Editing a minibinder against an Acidobacteriota HTH protein

The target is an HTH araC/xylS-type domain-containing protein from an Acidobacteriota bacterium.

Target sequence: MLWSSRPINTKAFDYYPSLRKVREHFEISYAEPLSLAAAAAIASLEAKHFSKVFRKKVGIGFKEWMDVVRIGKAMDAIQAEYQSLSDIAFAVGFQDLRTFQRAFKEHAHMRPREYRREIMIHLDNPQVV

Starting binder sequence: SEEEEKILRRIRTLLVYPAFMAFLVNQSNAYTIEEIEELISQSKEVVKQVSEIKFEDPENQKELDEYKKQLEQIIKDLEELLKEKKQ

Co-folded model of the target and the binder:
């Protein structure tokens, strides 16, 4: 299973207060830009060191982790009520639709338009047959 | 057959959210017990429907069975998470 093989160790956020502060901040403000430098400042670490420690302890890079969080929020939005995909992309923190579509496909393994189409068909008719 | 392949694509799509959320939810306290319970309930309904499907093409049936196994494992992971959050 594609998702079951991901090497994210979120217990790192329980063990390392500096990383936990960054997660707590981003979970509230995921829709706002957050630079590596700003995240490192929250962690009270130098930026290059923060980047290395985050990848080592969490298992993926900080930027990729932010994308994962934002894509999860995008999936929530797609299932809730109809919004344009551009509006969803902006609402979850992407600066343009193309970047959102690329990140969504990378992490969901299908395009967001395809995901929405199939989910909306299912909501209209919850029989898979 | 084209109809069997269409059904497989729909089932694959229905796995995306629960698989992603099982991994993300296990890694975050942002989701409530109620939200996790609803996801489990929806996933079990899909397993029930998949269990009632029989394909004629053996390769399609194999893929369907694999998707069913993946969803059952996702449900197990979500149930374990729910048990931990209730303690």
């Amino acid at each position: 299973m594609l998702w079951s093989s991901r090497p994210i160790n979120t217990k790192a956020f329980d063990y390392y207060p500096s990383l936990r502060k960054v997660r707590e901040h981003f979970e509230i403000s995921y829709a706002e830009p957050l630079s590596l430098a700003a995240a490192a400042a929250i962690a009270s670490l130098e930026a290059k060191h923060f980047s290395k420690v985050f990848r080592k302890k969490v298992g993926i890079g900080f930027k990729e982790w932010m994308d994962v969080v934002r894509i999860g929020k995008a999936m929530d939005a797609i299932q809730a009520e109809y919004q344009s995909l551009s509006d969803i992309a902006f609402a979850v923190g992407f600066q343009d639709l193309r970047t959102f579509q690329r990140a969504f496909k990378e992490h969901a393994h299908m395009r967001p338009r395809e995901y929405r189409r199939e989910i909306m068909i299912h909501l209209d008719n919850p029989q898979v047959v | 057959s084209e109809e069997e392949e269409k059904i497989l694509r729909r089932i694959r799509t229905l796995l995306v959210y629960p698989a992603f959320m099982a991994f993300l939810v296990n890694q975050s306290n942002a989701y409530t017990i109620e939200e996790i319970e609803e996801l489990i309930s929806q996933s079990k309904e899909v397993v029930k429907q998949v269990s009632e499907i029989k394909f004629e093409d053996p390769e399609n049936q194999k893929e369907l069975d694999e998707y069913k196994k993946q969803l059952e494992q996702i449900i197990k992971d979500l149930e374990e998470l729910l048990k931990e959050k209730k303690q």

All structures and binding outcomes here are computed, not measured.

Problem 1. The template, meaning the best design so far, is initially the starting binder. It receives tyrosine in place of Arg10 and valine in place of Tyr17, both in helix 1. Arg10 hydrogen-bonds to target His122 and the backbone of Asn125 and Gln127, while Tyr17 bonds to target Asp76. Summarise the binding consequence.

Solution. Predicted binding is greatly reduced. No reliable bound structure emerges. Losing those hydrogen bonds is a plausible cause, but neither edit is isolated.

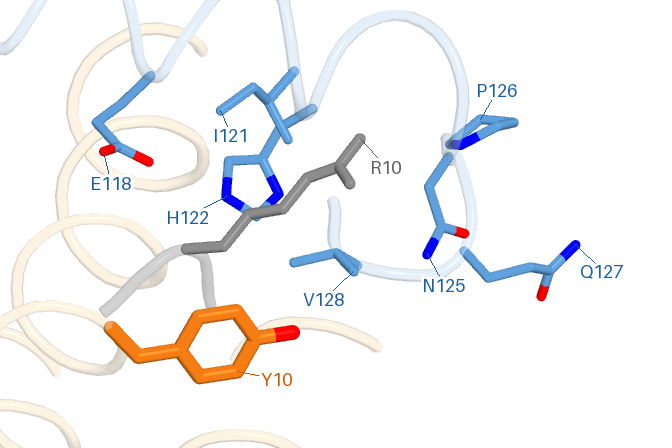
Tyrosine in place of Arg10 near target His122, Asn125 and Gln127, with the old side chain gray, the new one orange and target residues blue. Dashes in these pictures mark polar contacts in a single prediction; the text counts only contacts that most of the models share.

Problem 2. The binder takes isoleucine in place of Phe23, which rests against target Ile8, and tyrosine in place of Gln49, which bonds from helix 2 to the target backbone at Pro126 and Val128. How does it bind compared with the template?

Solution. It is predicted to bind more weakly. Both new side chains merely graze the target, and binder Arg10 loses its backbone bonds. The hold on the target's tail appears to loosen.

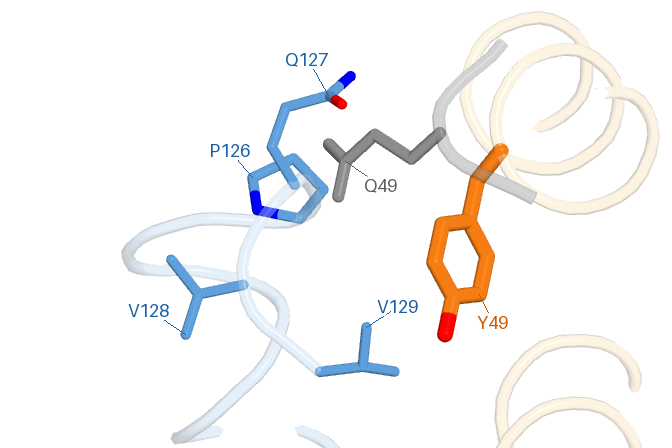
Tyrosine in place of Gln49, near target Pro126 through Val129.

Problem 3. Is tyrosine in place of Gln49 alone, replacing the binder's amide link to target Pro126 and Val128, expected to enhance or reduce affinity?

Solution. It is expected to reduce affinity sharply, and no dependable pose is found. A bulky ring probably cannot reproduce the amide's bonds. Why the loss is milder alongside binder Ile23 is unexplained.

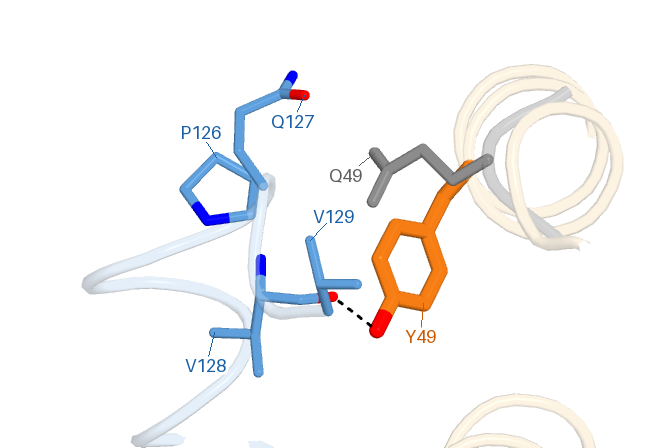
Tyrosine in place of Gln49, beside target Pro126, Gln127, Val128 and Val129.

Problem 4. Helix 1 receives serine in place of Thr13 and lysine in place of Phe20. Thr13 contacts target Met110, Tyr115, Glu118 and Ile119, while Phe20 lies against target Val68, Ile71, Gly72, Met75 and His107. What's the binding outcome?

Solution. A large predicted reduction, with no trustworthy placement of the binder. Burying a charge in a mostly nonpolar patch is probably costly, though the serine may contribute.

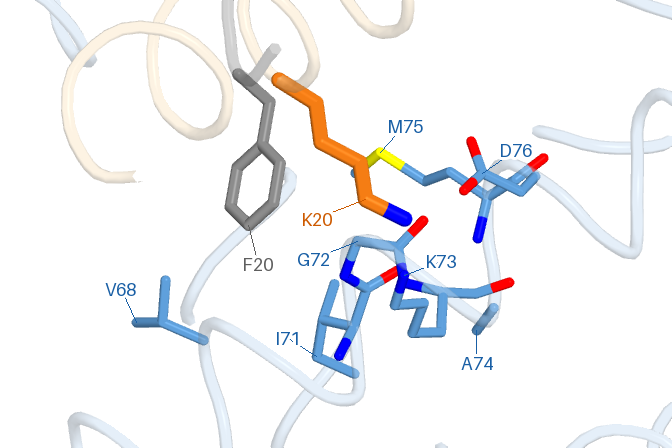
Lysine in place of Phe20, overlaid on the template's pose near target Val68, Ile71, Gly72 and Met75.

Problem 5. The binder takes lysine in place of Arg10, which bonds to target His122 and the tail backbone, and valine in place of Ile11, which brushes target Val128. Summarise the effect on binding.

Solution. Modelled binding is reduced. Both new residues settle against target Leu123, and the arginine's hydrogen bonds disappear. Lysine keeps the charge, so arginine's branched array of donors may be what matters.

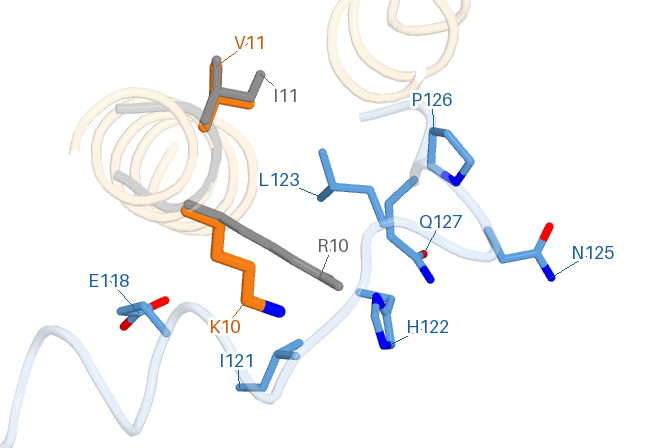
Lysine in place of Arg10 and valine in place of Ile11, near target His122 and Leu123.

Problem 6. Helix 1 receives valine in place of Ala19, which sits against target Trp3. Describe how the variant binds relative to the template.

Solution. It is expected to bind less tightly. Its pose is uncertain, so contacts offer no explanation. Valine's branched shape suits helices less well than alanine, which may play a part.

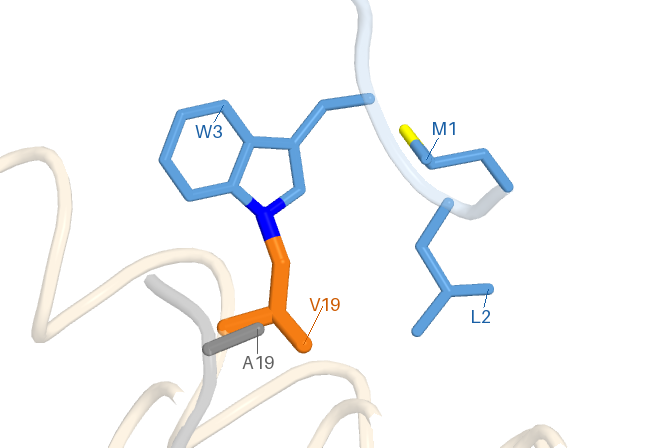
Valine in place of Ala19, near target Met1, Leu2 and Trp3.

Problem 7. The binder takes aspartate in place of Asn29, a loop residue skimming target Glu27, and histidine in place of Leu81, in helix 3 with no lasting target contact. Should this enhance or reduce affinity?

Solution. It is expected to reduce affinity greatly, and no convincing complex results. Aspartate may be repelled by target Glu27, while histidine could disturb the binder's own packing.

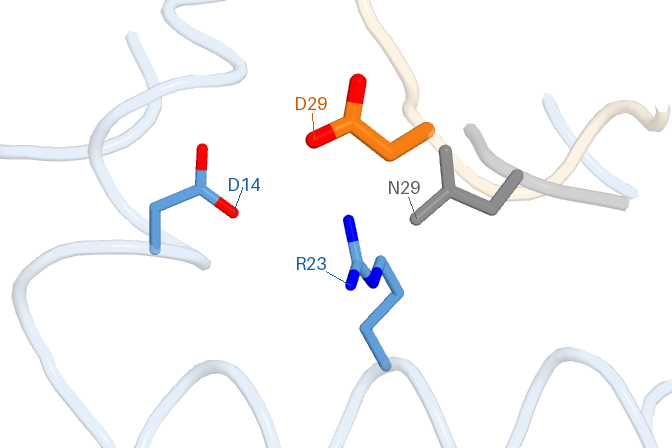
Aspartate in place of Asn29, near target Asp14 and Arg23.

Problem 8. The binder receives tyrosine in place of Leu14, which touches target His122, and phenylalanine in place of Gln49, which bonds to the target's tail. What's the outcome for binding?

Solution. A steep computed reduction, without a reliable pose. Phenylalanine's ring cannot make glutamine's hydrogen bonds, a likely cost, although the effect of binder Tyr14 is not separated.

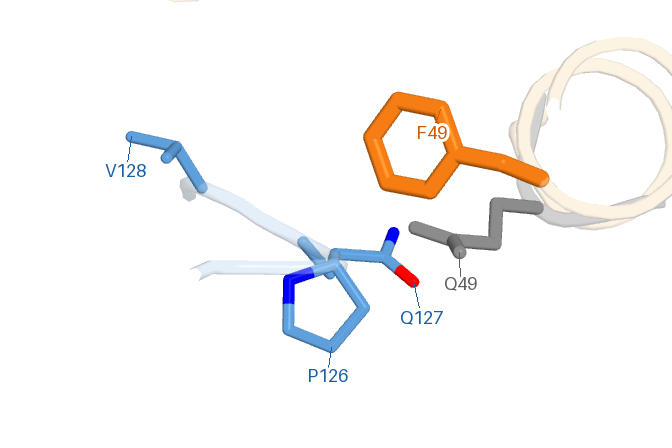
Phenylalanine in place of Gln49, near target Pro126, Gln127 and Val128.

Problem 9. The binder takes histidine in place of Arg10, which bonds to target His122, Asn125 and Gln127, and arginine in place of Ser28, a loop residue bonded to target Glu27. Summarise the consequence for binding.

Solution. Predicted binding is reduced. His10 bonds instead to target Glu118 and the Ile121 backbone, while Arg28 scarcely reaches target Glu27. Despite its opposite charge, arginine may be too long to replace serine here.

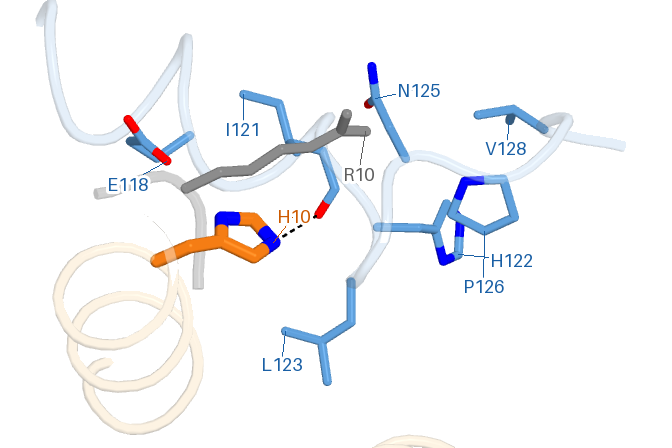
Histidine in place of Arg10, near target Glu118, Ile121 and Leu123.

Problem 10. Helix 1 receives phenylalanine in place of Tyr17, which bonds to target Asp76 and touches Met75 and Gln79, and tyrosine in place of Phe20, which covers the patch around target Ile71. How does binding compare with the template's?

Solution. It is modelled as weaker. Both rings keep their packing, and Tyr20 adds a bond to the target's Val68 backbone. However, position 17 loses its bond to target Asp76 and binder Arg10 loses its bonds too, probably outweighing that gain.

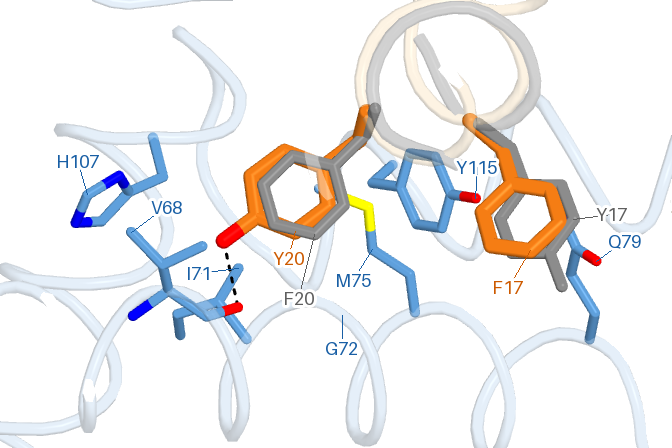
Tyrosine in place of Phe20 and phenylalanine in place of Tyr17, near target Val68, Met75 and Gln79.

Problem 11. Helix 1 takes alanine in place of Thr13, which contacts target Met110, Tyr115, Glu118 and Ile119. Is this expected to enhance or reduce affinity?

Solution. It is expected to enhance affinity, and the variant becomes the template. Ala13 still touches target Met110 and Glu118, and binder Tyr31 gains packing against target Asp76. The contacts do not clearly explain the gain, but a small, helix-favoring residue may sit more comfortably here.

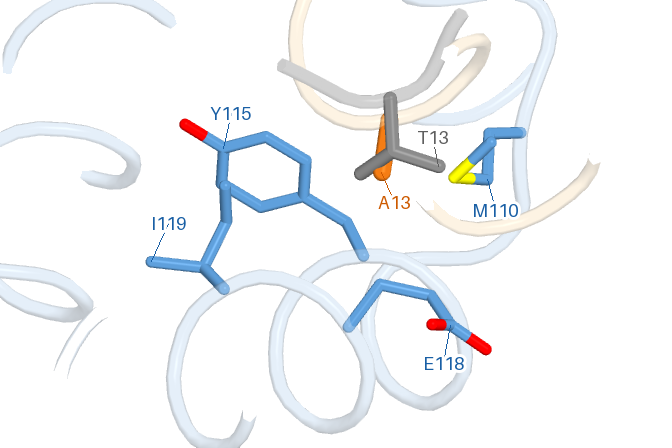
Alanine in place of Thr13, among target Met110, Tyr115, Glu118 and Ile119.

Problem 12. The binder receives methionine in place of Asn26, late in helix 1, and serine in place of Ala30, in the following loop. The old residues only graze target Thr10 and Lys73, respectively. What's the binding outcome?

Solution. A predicted improvement, and both edits join the template. The binder shifts, with Met26 lying against target Thr10 and bonding to it through its own backbone, while Ser30 bonds to target Glu27. Binder Phe20 also reaches target Trp3 and Ala108. Firmer contacts at either edited site could account for the gain.

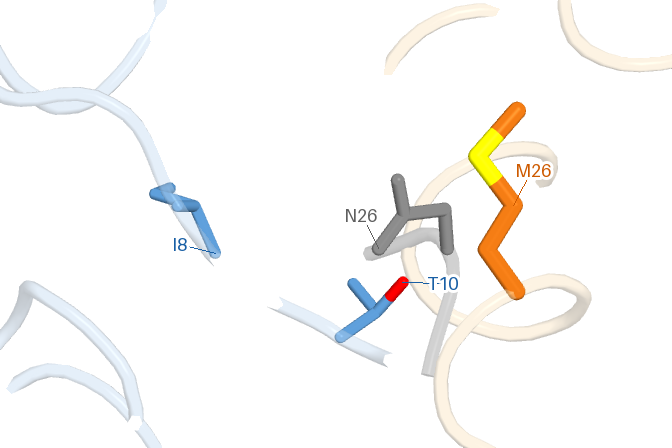
Methionine in place of Asn26, near target Ile8 and Thr10.

Problem 13. Helix 1 takes leucine in place of Ala13, now touching target Met110, Glu118 and Ile119, and valine in place of Leu14, which meets target His122. Summarise the binding consequence.

Solution. Computed binding is greatly reduced. Leu13 touches target Met110, Tyr115 and Glu118, and Val14 still meets target His122, but binder Ser30 loses its bond to target Glu27. Extra bulk at position 13 may nudge the helix, or valine may destabilise it.

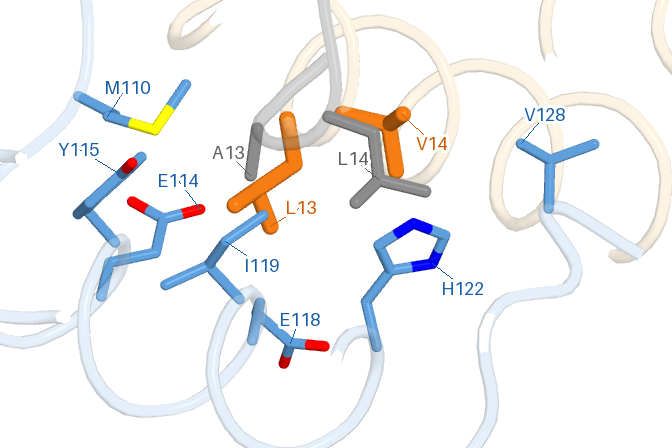
Leucine in place of Ala13 and valine in place of Leu14, near target Met110, Tyr115 and His122.

Problem 14. The binder receives alanine in place of Gln27 and aspartate in place of Ser28. Gln27 touches target Thr10 and Phe13 and bonds to Trp65 and, through its own backbone, Arg23. Ser28 bonds to target Glu27. Describe binding relative to the template.

Solution. It is predicted to be far weaker. The pose moves, leaving Ala27 against only target Ile8. Asp28 forms a salt bridge with target Arg23 but sits near negative Glu27. Lost bonds and charge repulsion probably outweigh the bridge.

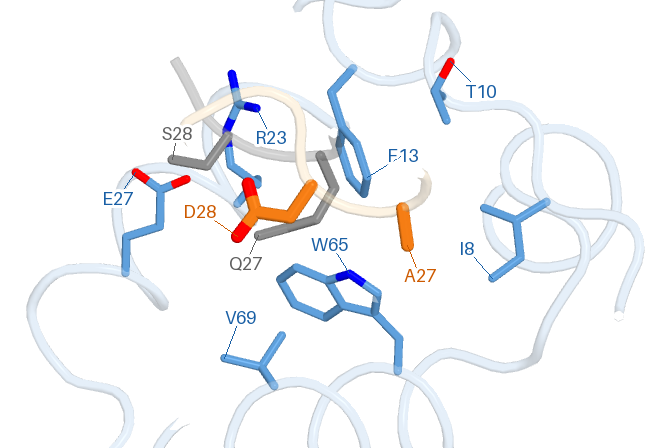
Alanine in place of Gln27 and aspartate in place of Ser28, near target Ile8, Arg23, Glu27 and Trp65.

Problem 15. The binder takes glutamate in place of Gln27, the partner of target Trp65, and alanine in place of Glu84, which forms a salt bridge from helix 3 to target Lys11. Should affinity rise or fall?

Solution. It is expected to fall sharply. Binder Glu27 keeps target Thr10 and Arg23 but loses Trp65 and Phe13, and the salt bridge disappears. Either the missing bridge or a new charge near the target's own Glu27 could be responsible.

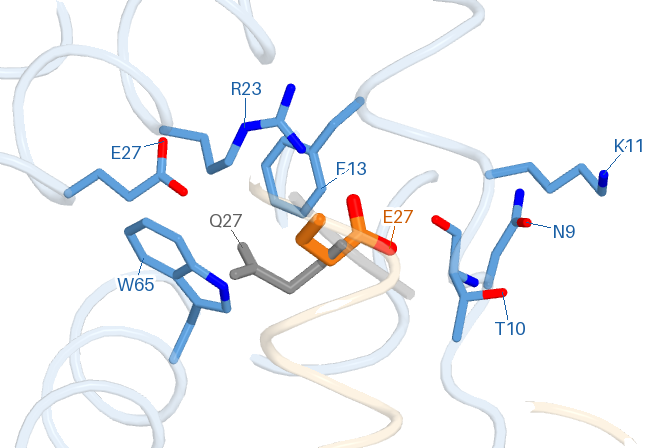
Glutamate in place of Gln27, near target Thr10, Arg23, Glu27 and Trp65.

Problem 16. Helix 1 receives glutamine in place of Ala19, which now rests on target Leu2. What's the outcome for binding?

Solution. A large modelled reduction. Gln19 touches target Met1, while binder Met26 loses target Thr10 and binder Phe20 loses target Ala108. The longer side chain seems to unsettle neighbouring contacts in this template.

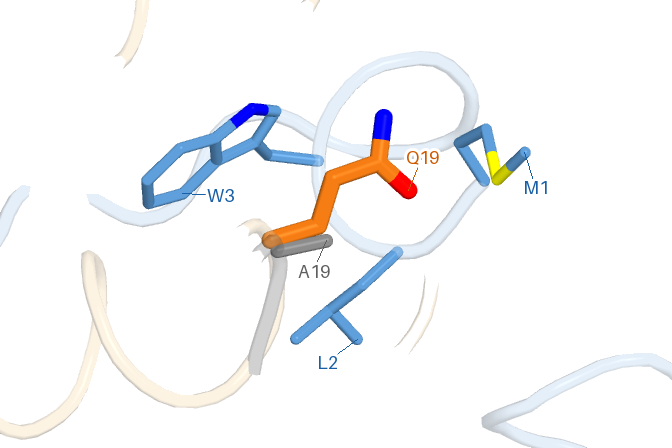
Glutamine in place of Ala19, near target Met1, Leu2 and Trp3.

Problem 17. Helix 1 takes glutamine in place of Ala19, which touches target Leu2, together with glutamine in place of Met21, which lies against target Asp76. Summarise the effect on binding.

Solution. Predicted binding is enhanced, and both edits are kept. Gln19 rests on target Trp3, Gln21 bonds to the target's Gly72 backbone, and binder Phe23 trades target Ile8 and Thr10 for Met1 and Ile60. Comparison with the previous trial shows that Gln21 makes the difference when Gln19 is present, perhaps by anchoring the helix. Gln21 alone is untested.

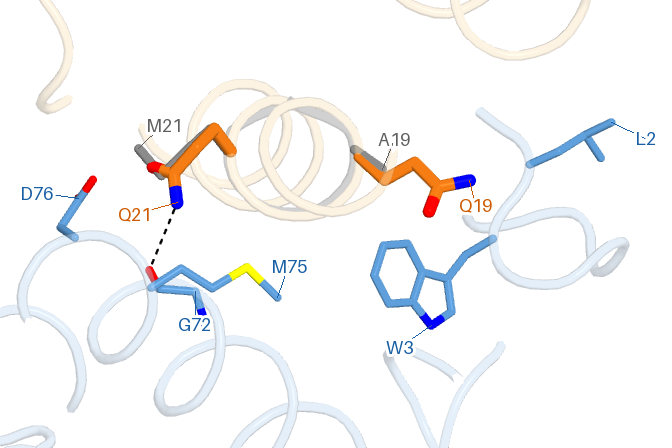
Glutamine in place of both Met21 and Ala19, near target Trp3, Gly72 and Asp76.

This variant is the best overall, with far better predicted binding than the starting binder. It carries Ala13, Gln19, Gln21, Met26 and Ser30, and its interface is modelled with confidence.

Final binder sequence: SEEEEKILRRIRALLVYPQFQAFLVMQSNSYTIEEIEELISQSKEVVKQVSEIKFEDPENQKELDEYKKQLEQIIKDLEELLKEKKQ

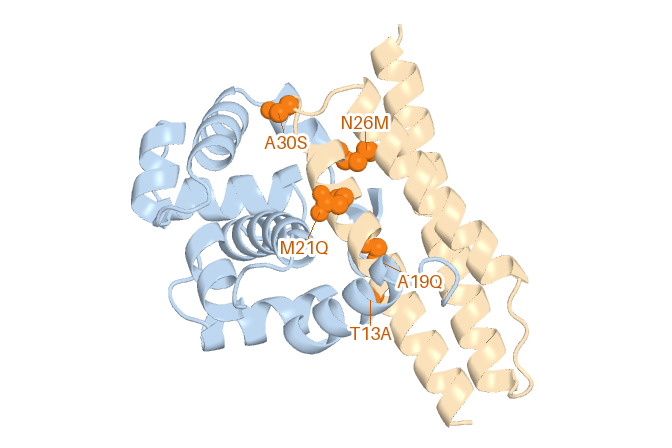
The whole final complex, with the target pale blue, the binder pale orange and side chains that differ from the start as orange spheres.

For this target, the predictions favor a helix with a nonpolar centre and well-placed hydrogen bonds around it. Binder Phe20 covers the patch around target Val68, Ile71 and Met75, flanked by binder Val16, Phe23 and Leu24. Position 17 suits tyrosine, whose hydroxyl reaches target Asp76, and position 13 suits a small alanine. Glutamine at 19 is favored only in company with glutamine at 21.

At one end, the predictions favor binder Arg10, finally paired with target Glu118, and binder Gln49, bonded to the tail backbone. At the other, they favor binder Met26 against target Thr10, with neutral polar side chains beside it: Gln27 for target Trp65, and Ser28 and Ser30 for target Glu27.

The predictions disfavor aromatic rings at binder position 49 and valine at 19. Less certainly, because the edits come in pairs, they also disfavor a charge at 20, bulk at 13, replacing Arg10, and acidic side chains at 27 to 29.